# Mutating a minibinder against a thermonuclease family protein

The target is a thermonuclease family protein.

Target sequence: MTDETDLYFYKATVRRVVDGDTVDLDVDLGMKCHVHERIRFNNFDAPETYGVKKDSEEYQRGLAAKIELQTLLPVGREVFVKTFKDKTGKYGRYIAQIFTGGINVGEFMVSSGHEK

Starting binder sequence: MTMEEMEELYRKLLSMSEEEMREYMRENGERYAKQLTLEDLLKFVEYANPRATNENVDAAIRIMAQSLVDEIMEQQ

This is the structural model for those sequences.
Amino acid sequence: MTDETDLYFYKATVRRVVDGDTVDLDVDLGMKCHVHERIRFNNFDAPETYGVKKDSEEYQRGLAAKIELQTLLPVGREVFVKTFKDKTGKYGRYIAQIFTGGINVGEFMVSSGHEK
Amino acid sequence: MTMEEMEELYRKLLSMSEEEMREYMRENGERYAKQLTLEDLLKFVEYANPRATNENVDAAIRIMAQSLVDEIMEQQ
């Protein structure tokens, strides 16, 4: 049975972790079609490393978040991604949830103490 | 960390059993936390990431990262 709630759920491969809440993915759309997309979590917001002083607590916590995420999602790791359109601004952005090994990665990051 | 230091640590962790890695980190983790920054640890992760997934390496990274974060929070 196909359910409309299953839309926008894809297999993907990790290309790189950009920062503590942003990942570049190679997304398998099926039908021999792949796209490269930059994905932000819809369920987790990491401390900022851009525009903050490097000796600040926020910057250091942002590095810790990036380290954790990069350990969970090494290059080449196969994941599942459920995407949502971000309606901020004219062009939309992809926000998503990422699943690997039976865990919701954004929820793991929150439970591990990396939330902003 | 230098490339040579990263390679030495990586190879050491790869050669260990889980029990050996836990003991090594118990004995050395605080030293690493006092001698490394989170930026240094990120460089190690970037070195290790494309080479192969290894549970001991991943666990050691998490242990060192937690120790560094704990030290930073204690300085508040």
């Amino acid at each position: 049975m196909t359910d409309e709630t299953d839309l926008y759920f894809y297999k993907a491969t990790v290309r790189r972790v950009v920062d503590g809440d942003t990942v570049d993915l190679d997304v398998d759309l099926g039908m021999k079609c792949h796209v490269h997309e930059r994905i932000r979590f819809n369920n987790f917001d990491a401390p900022e490393t851009y525009g903050v002083k490097k000796d600040s607590e926020e910057y250091q916590r942002g590095l810790a978040a990036k380290i954790e995420l990069q350990t969970l999602l090494p290059v080449g790791r196969e994941v599942f991604v459920k995407t949502f359109k971000d309606k901020t601004g004219k062009y939309g952005r992809y926000i998503a949830q990422i699943f690997t090994g039976g865990i919701n990665v954004g929820e793991f990051m929150v439970s591990s103490g990396h939330e902003k | 960390m230098t490339m040579e230091e990263m390679e030495e640590l990586y190879r050491k962790l790869l050669s260990m059993s889980e029990e050996e890695m836990r003991e090594y980190m118990r004995e050395n983790g605080e030293r690493y936390a006092k001698q490394l920054t989170l930026e240094d640890l990120l460089k190690f992760v970037e070195y290790a990431n494309p080479r192969a997934t290894n549970e001991n390496v991943d666990a050691a990274i998490r242990i060192m990262a937690q120790s560094l974060v704990d030290e930073i929070m204690e300085q508040q």

All structures and effects on binding are computed estimates, and none has been tested by experiment.

## Design 1: N49F+V69I

With N49F+V69I, predicted affinity falls sharply relative to the template, the best design so far and at present the starting binder. In the template, Asn49 of binder helix 3 hydrogen-bonds to the backbone of target Gln70 and Val75 and rests against Pro74, while Val69 of helix 4 only grazes target Ala64. Both replacements add bulk, but the mutant has no reliable pose to show which is responsible.

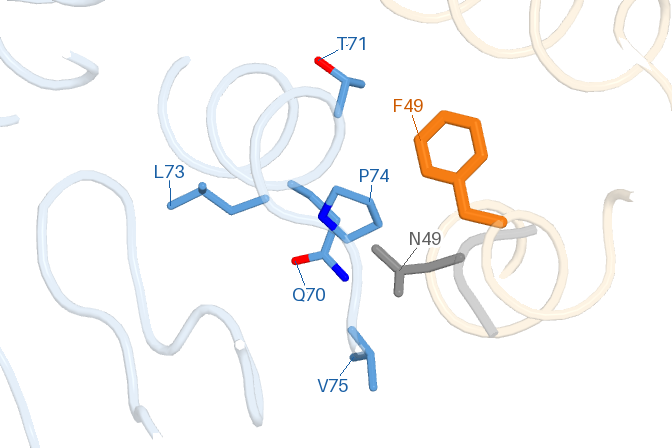
N49F near target Gln70, Pro74 and Val75, with the old side chain gray, the new one orange and target residues blue. Dashes in these pictures mark polar contacts in a single prediction; the text follows the consensus of the predictions, so the two can differ.

## Design 2: L42I+E46Q

L42I+E46Q, when placed in the template, shifts predicted binding very unfavorably. Binder Leu42 lies against target Lys66 and Ile67, and Glu46, a turn further along helix 3, lightly touches Lys66 and Gln70. The mutant cannot be docked with confidence. Either isoleucine's branch near the backbone or the loss of negative charge beside the lysine could contribute.

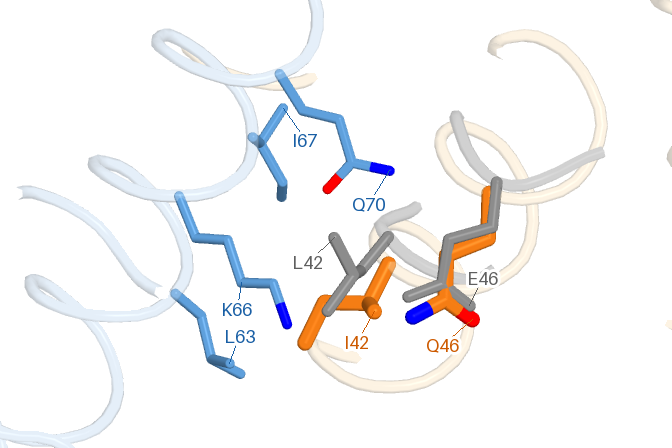
L42I+E46Q laid onto the template's pose, near target Lys66, Ile67 and Gln70.

## Design 3: N49Y

Assessed with N49Y, the binder is predicted to underperform the template by a wide margin. The asparagine's hydrogen bonds to the target backbone give way to no dependable binding arrangement. Since this mutation stands alone, it suggests that a rigid aromatic ring fits poorly beside target Pro74.

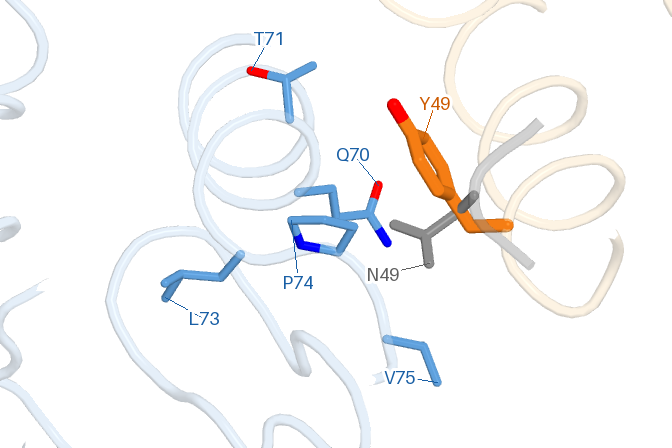
N49Y near target Gln70, Pro74 and Val75.

## Design 4: L42F

With L42F in place, the binder is expected to fall far short of the template. Its position on the target becomes uncertain. Phenylalanine is hydrophobic like leucine, so the likely difficulty is shape: a broad, flat ring may not fit against target Lys66 and Ile67.

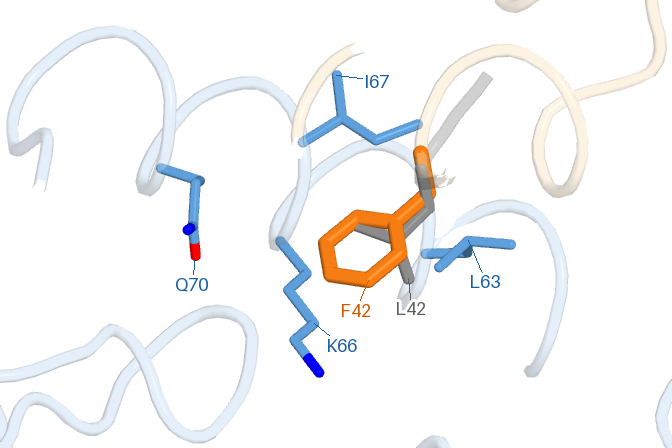
L42F near target Leu63, Lys66 and Ile67.

## Design 5: L42Y

The mutation modeled here is L42Y, and it appears to impair binding severely. Again no trustworthy pose replaces leucine's packing on target Lys66 and Ile67. Tyrosine adds a hydroxyl but keeps the ring, which supports the inference that space here is limited.

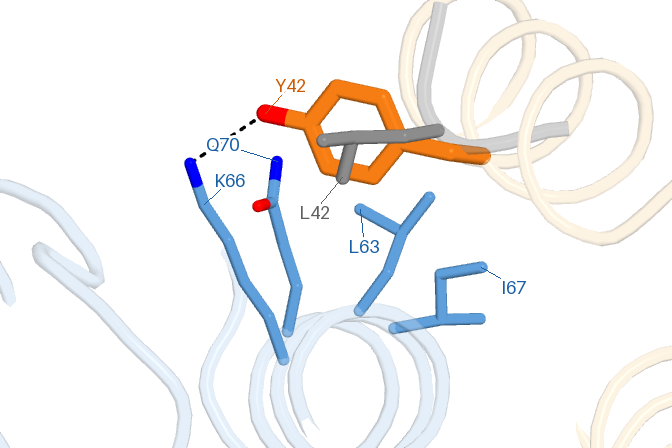
L42Y near target Leu63, Lys66 and Ile67.

## Design 6: D58E+R62T

With D58E+R62T, computed affinity drops steeply. On the template's helix 4, Asp58 touches target Thr71 and Arg62 forms a salt bridge with target Glu68. The mutations lengthen the acid and remove the positive charge. The resulting complex is too uncertain to separate their effects.

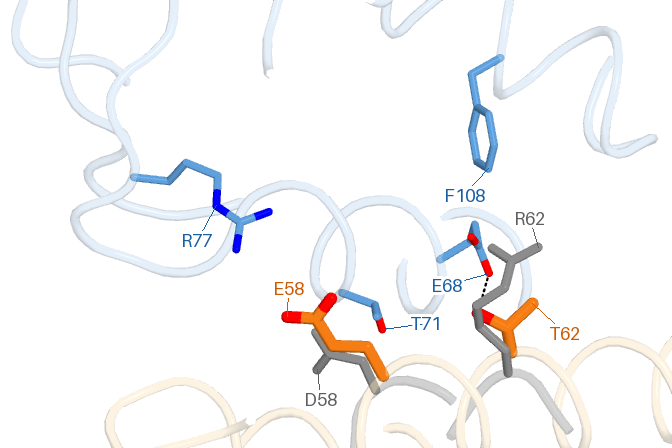
D58E+R62T near target Glu68, Thr71 and Arg77.

## Design 7: Q66R

Q66R, when introduced into the template, shifts predicted binding favorably. Binder Gln66, on helix 4, has no consistent target contact, whereas the longer, positively charged arginine forms a salt bridge with target Glu68, taking over from binder Arg62.

Other contacts rearrange too. Binder Asp58 leaves target Thr71 to pair with Arg77, binder Val69 settles against target Ala64 and Ile67, and binder Ile72 loses target Gln60. The gain plausibly reflects a better seating of the whole helix. This design becomes the template.

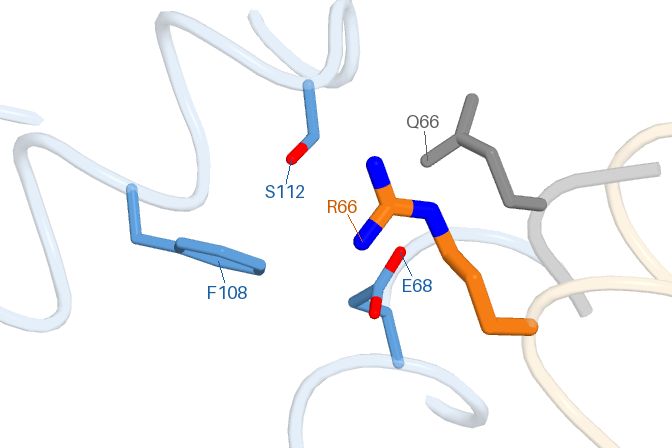
Q66R near target Glu68, Phe108 and Ser112, with the old binder laid onto the new pose.

## Design 8: L38Y+R62T

Tested computationally with L38Y+R62T, the binder greatly underperforms the template. Leu38, on binder helix 3, nestles among target Gln60, Leu63, Ala64 and Ile67, while binder Arg62 now leans on target Thr71. No convincing pose emerges. Tyrosine may crowd the largely hydrophobic patch, although its effect is not isolated.

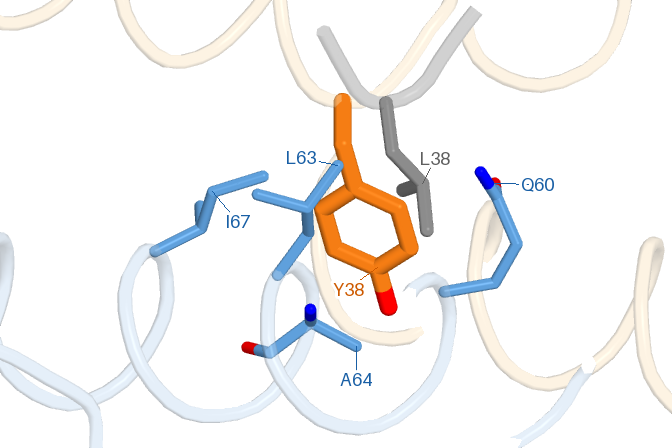
L38Y laid onto the template's pose, near target Gln60, Leu63, Ala64 and Ile67.

## Design 9: D58E

With D58E in place, the binder is predicted to do much worse than the template. Glutamate keeps the salt bridge to target Arg77 and adds packing on Thr71. However, the binder's Arg66 loses target Glu68 to Arg62, its Glu46 loses a salt bridge with target Lys66, and its Val69 leaves target Ala64.

An extra methylene appears to shift helix 4 back toward its earlier arrangement. A mutation can thus preserve its own interaction while disturbing others.

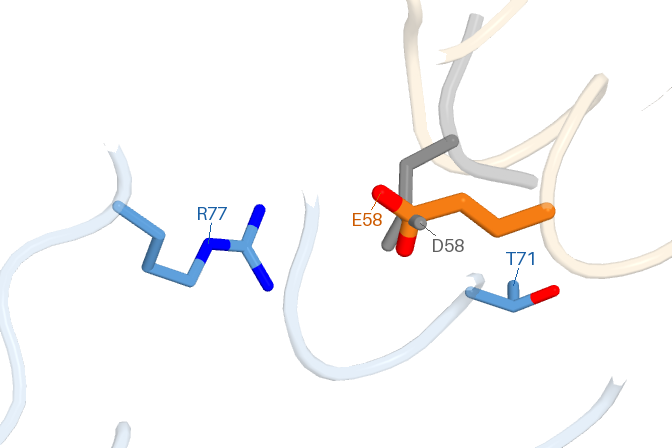
D58E near target Thr71 and Arg77, with the old binder laid onto the new pose.

## Design 10: N49M+R62T

Modeled next is N49M+R62T, which appears to enhance binding. Binder Met49 gives up asparagine's hydrogen bond to the backbone of target Gln70 and packs against Thr71 and Pro74. Binder Thr62 only brushes Thr71, where arginine had rested. The binder's Pro50 also gains contact with target Pro74, while its Glu46 loses the salt bridge to target Lys66.

The hydrogen bond is evidently dispensable, and flexible methionine may follow a surface that rings cannot. Shortening residue 62 could make room for it, but neither mutation is tried alone, so the credit is shared. Both join Q66R in the new template.

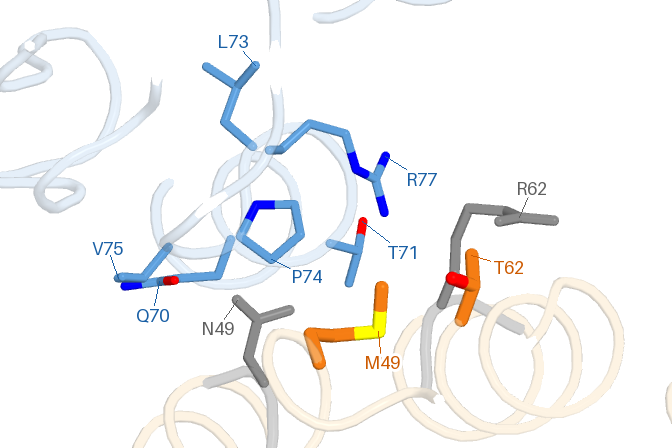
N49M+R62T near target Gln70, Thr71 and Pro74.

## Design 11: N28L+P50S

With N28L+P50S, expected affinity falls a long way. Position 28, in binder helix 2, makes no lasting target contact with either side chain. Binder Pro50 packs on target Pro74 and Val75, and serine loses this contact, though binder Thr62 moves against target Thr71. Removing proline's nonpolar ring is the more visible explanation, but N28L could also affect the binder's fold.

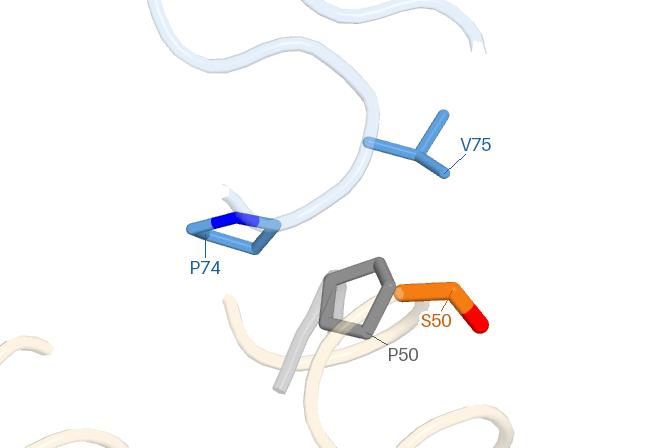
P50S near target Pro74 and Val75.

## Design 12: M73H+Q76N

Placed in the template, M73H+Q76N moves predicted binding strongly in the unfavorable direction. Near the binder's C terminus, Met73 lies against target Gln60 and Arg61, and Gln76 packs on and hydrogen-bonds to Gln60. The mutant finds no well-defined pose. Histidine is stiffer and more polar than methionine, and asparagine is shorter than glutamine, so either might fail to keep these contacts.

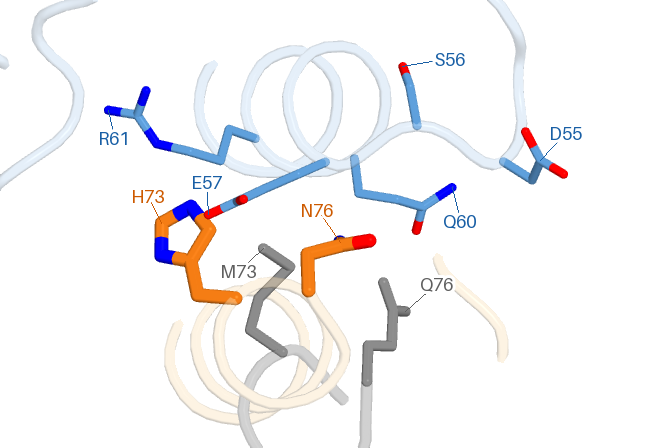
M73H+Q76N laid onto the template's pose, near target Glu57, Gln60 and Arg61.

## Design 13: E46D

Assessed with E46D, the binder trails far behind the template in predicted binding. Binder Glu46 packs against and hydrogen-bonds to target Gln70, but aspartate holds no steady contact. The binder's Met49, Pro50 and Asp58 also lose target Thr71, Pro74 and Arg77, respectively. New packing by binder Leu38, Met73 and Gln76 does not compensate. Because the charge is unchanged, reach is probably what matters.

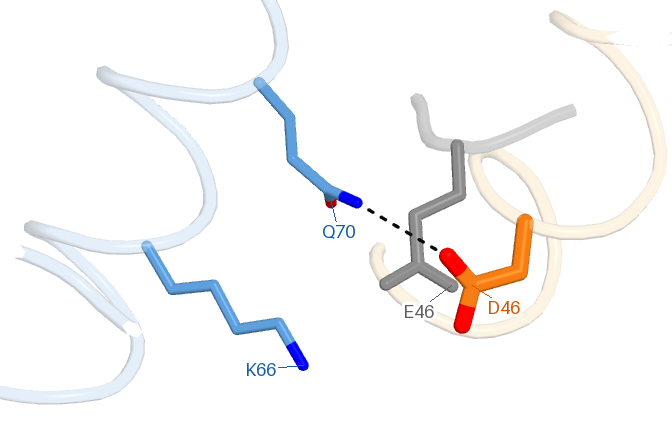
E46D near target Lys66 and Gln70.

## Design 14: L42A

Carrying L42A, the binder is computed to perform far below the template. No credible pose is found, and a methyl group is probably too small to replace leucine against target Lys66 and Ile67. Together with the aromatic mutations, this suggests a site that must be filled without being crowded.

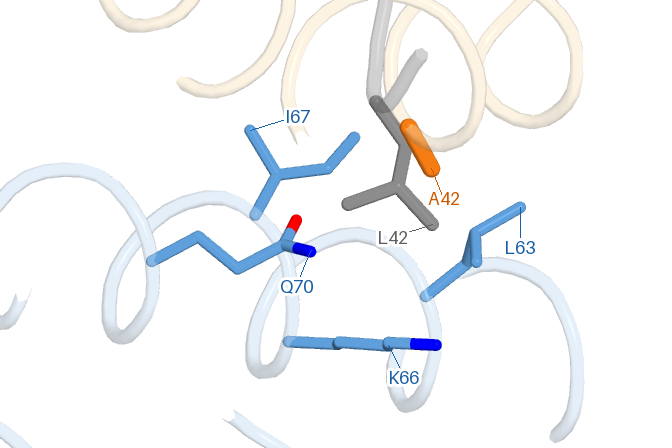
L42A near target Leu63, Lys66 and Ile67.

## Design 15: T53D+E55S

The pair modeled in this case is T53D+E55S, and it appears to weaken binding greatly. Binder position 53 lies in the loop before helix 4, and position 55 lies early in that helix. Neither steadily touches the target before or after mutation, so the contacts do not explain the result.

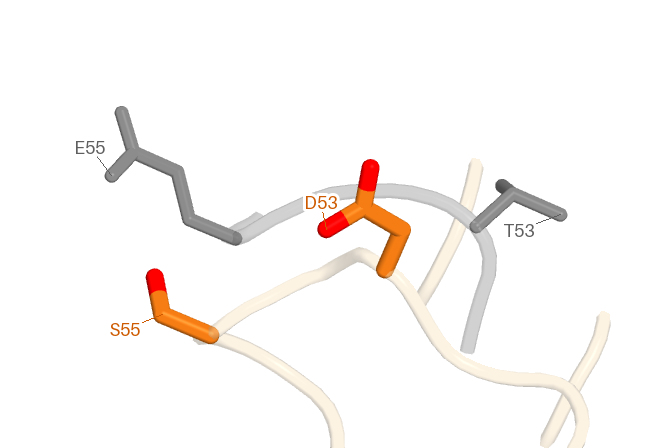
T53D+E55S, with no target residue close enough to be drawn.

## Design 16: L38E+M49H

With L38E+M49H, the modeled affinity declines markedly. In the template, binder Leu38 covers target Gln60, Leu63 and Ile67, and binder Met49 covers Thr71 and Pro74. The mutant cannot be placed reliably. A charge on the first patch and a polar ring on the second could each disrupt nonpolar packing.

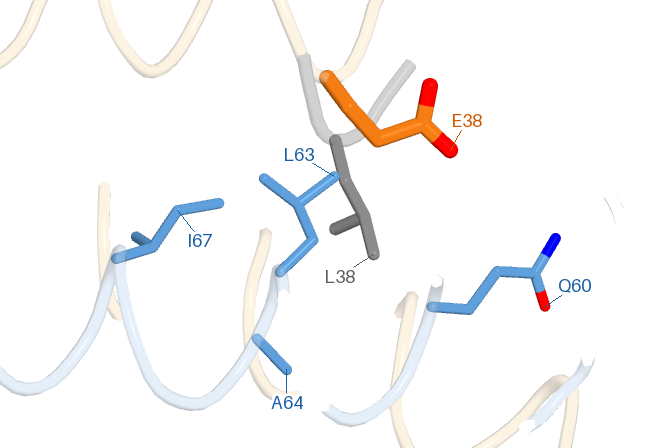
L38E near target Gln60, Leu63, Ala64 and Ile67.

## Design 17: V69I

V69I, when added to the template, shifts computed binding very unfavorably. Binder Val69 sits against target Ala64 and Ile67, whereas isoleucine touches Ala64 and Glu68. The binder gains packing through Leu38, Glu39 and Met73, but its Val45 and Glu46 lose packing on target Gln70, and its Met49 leaves Thr71. The added methyl group may tilt the binder, loosening the far end of helix 3.

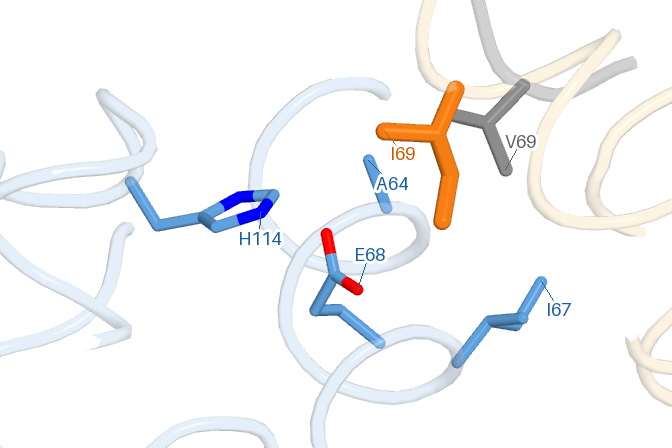
V69I near target Ala64, Ile67 and Glu68.

## The final design and what the target favors

The best binder is design 10, which carries N49M+R62T+Q66R. It has a confidently modeled interface and is predicted to bind far better than the starting binder.

Final binder sequence: MTMEEMEELYRKLLSMSEEEMREYMRENGERYAKQLTLEDLLKFVEYAMPRATNENVDAAITIMARSLVDEIMEQQ

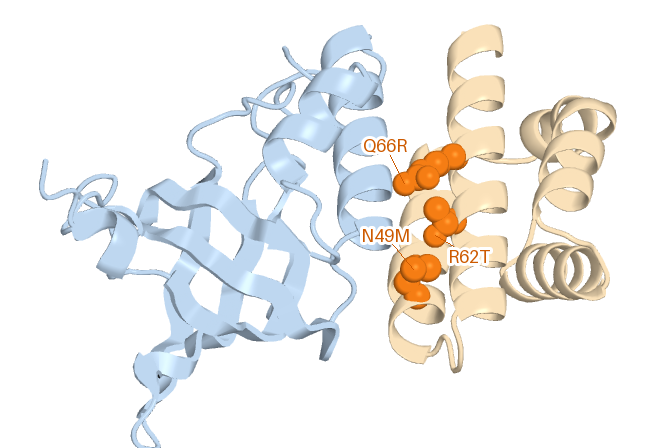
The final complex, with the target pale blue, the binder pale orange and side chains that differ from the start shown as orange spheres.

The predictions favor closely fitted aliphatic side chains along the target helix bearing Leu63, Ala64 and Ile67. Binder Leu38, Leu41, Leu42 and Val69 supply these, with the clearest preferences for leucine at 42 and valine at 69. Further along, the models favor binder Met49 and Pro50 against target Pro74 and its neighbors, with methionine assessed only alongside Thr62. At the opposite end, binder Met73 and Gln76 cover target Gln60, though their separate importance is unresolved.

Around this packing, the predictions favor polar side chains of the proper length: arginine at binder position 66 for target Glu68, aspartate at 58 for target Arg77, and glutamate at 46 for target Gln70. They disfavor aromatic rings at binder positions 42 and 49, alanine at 42, and probably bulky or charged residues at 38. Even conservative mutations call for caution, since adding or removing a single carbon at 46, 58 or 69 brings a large predicted loss of binding.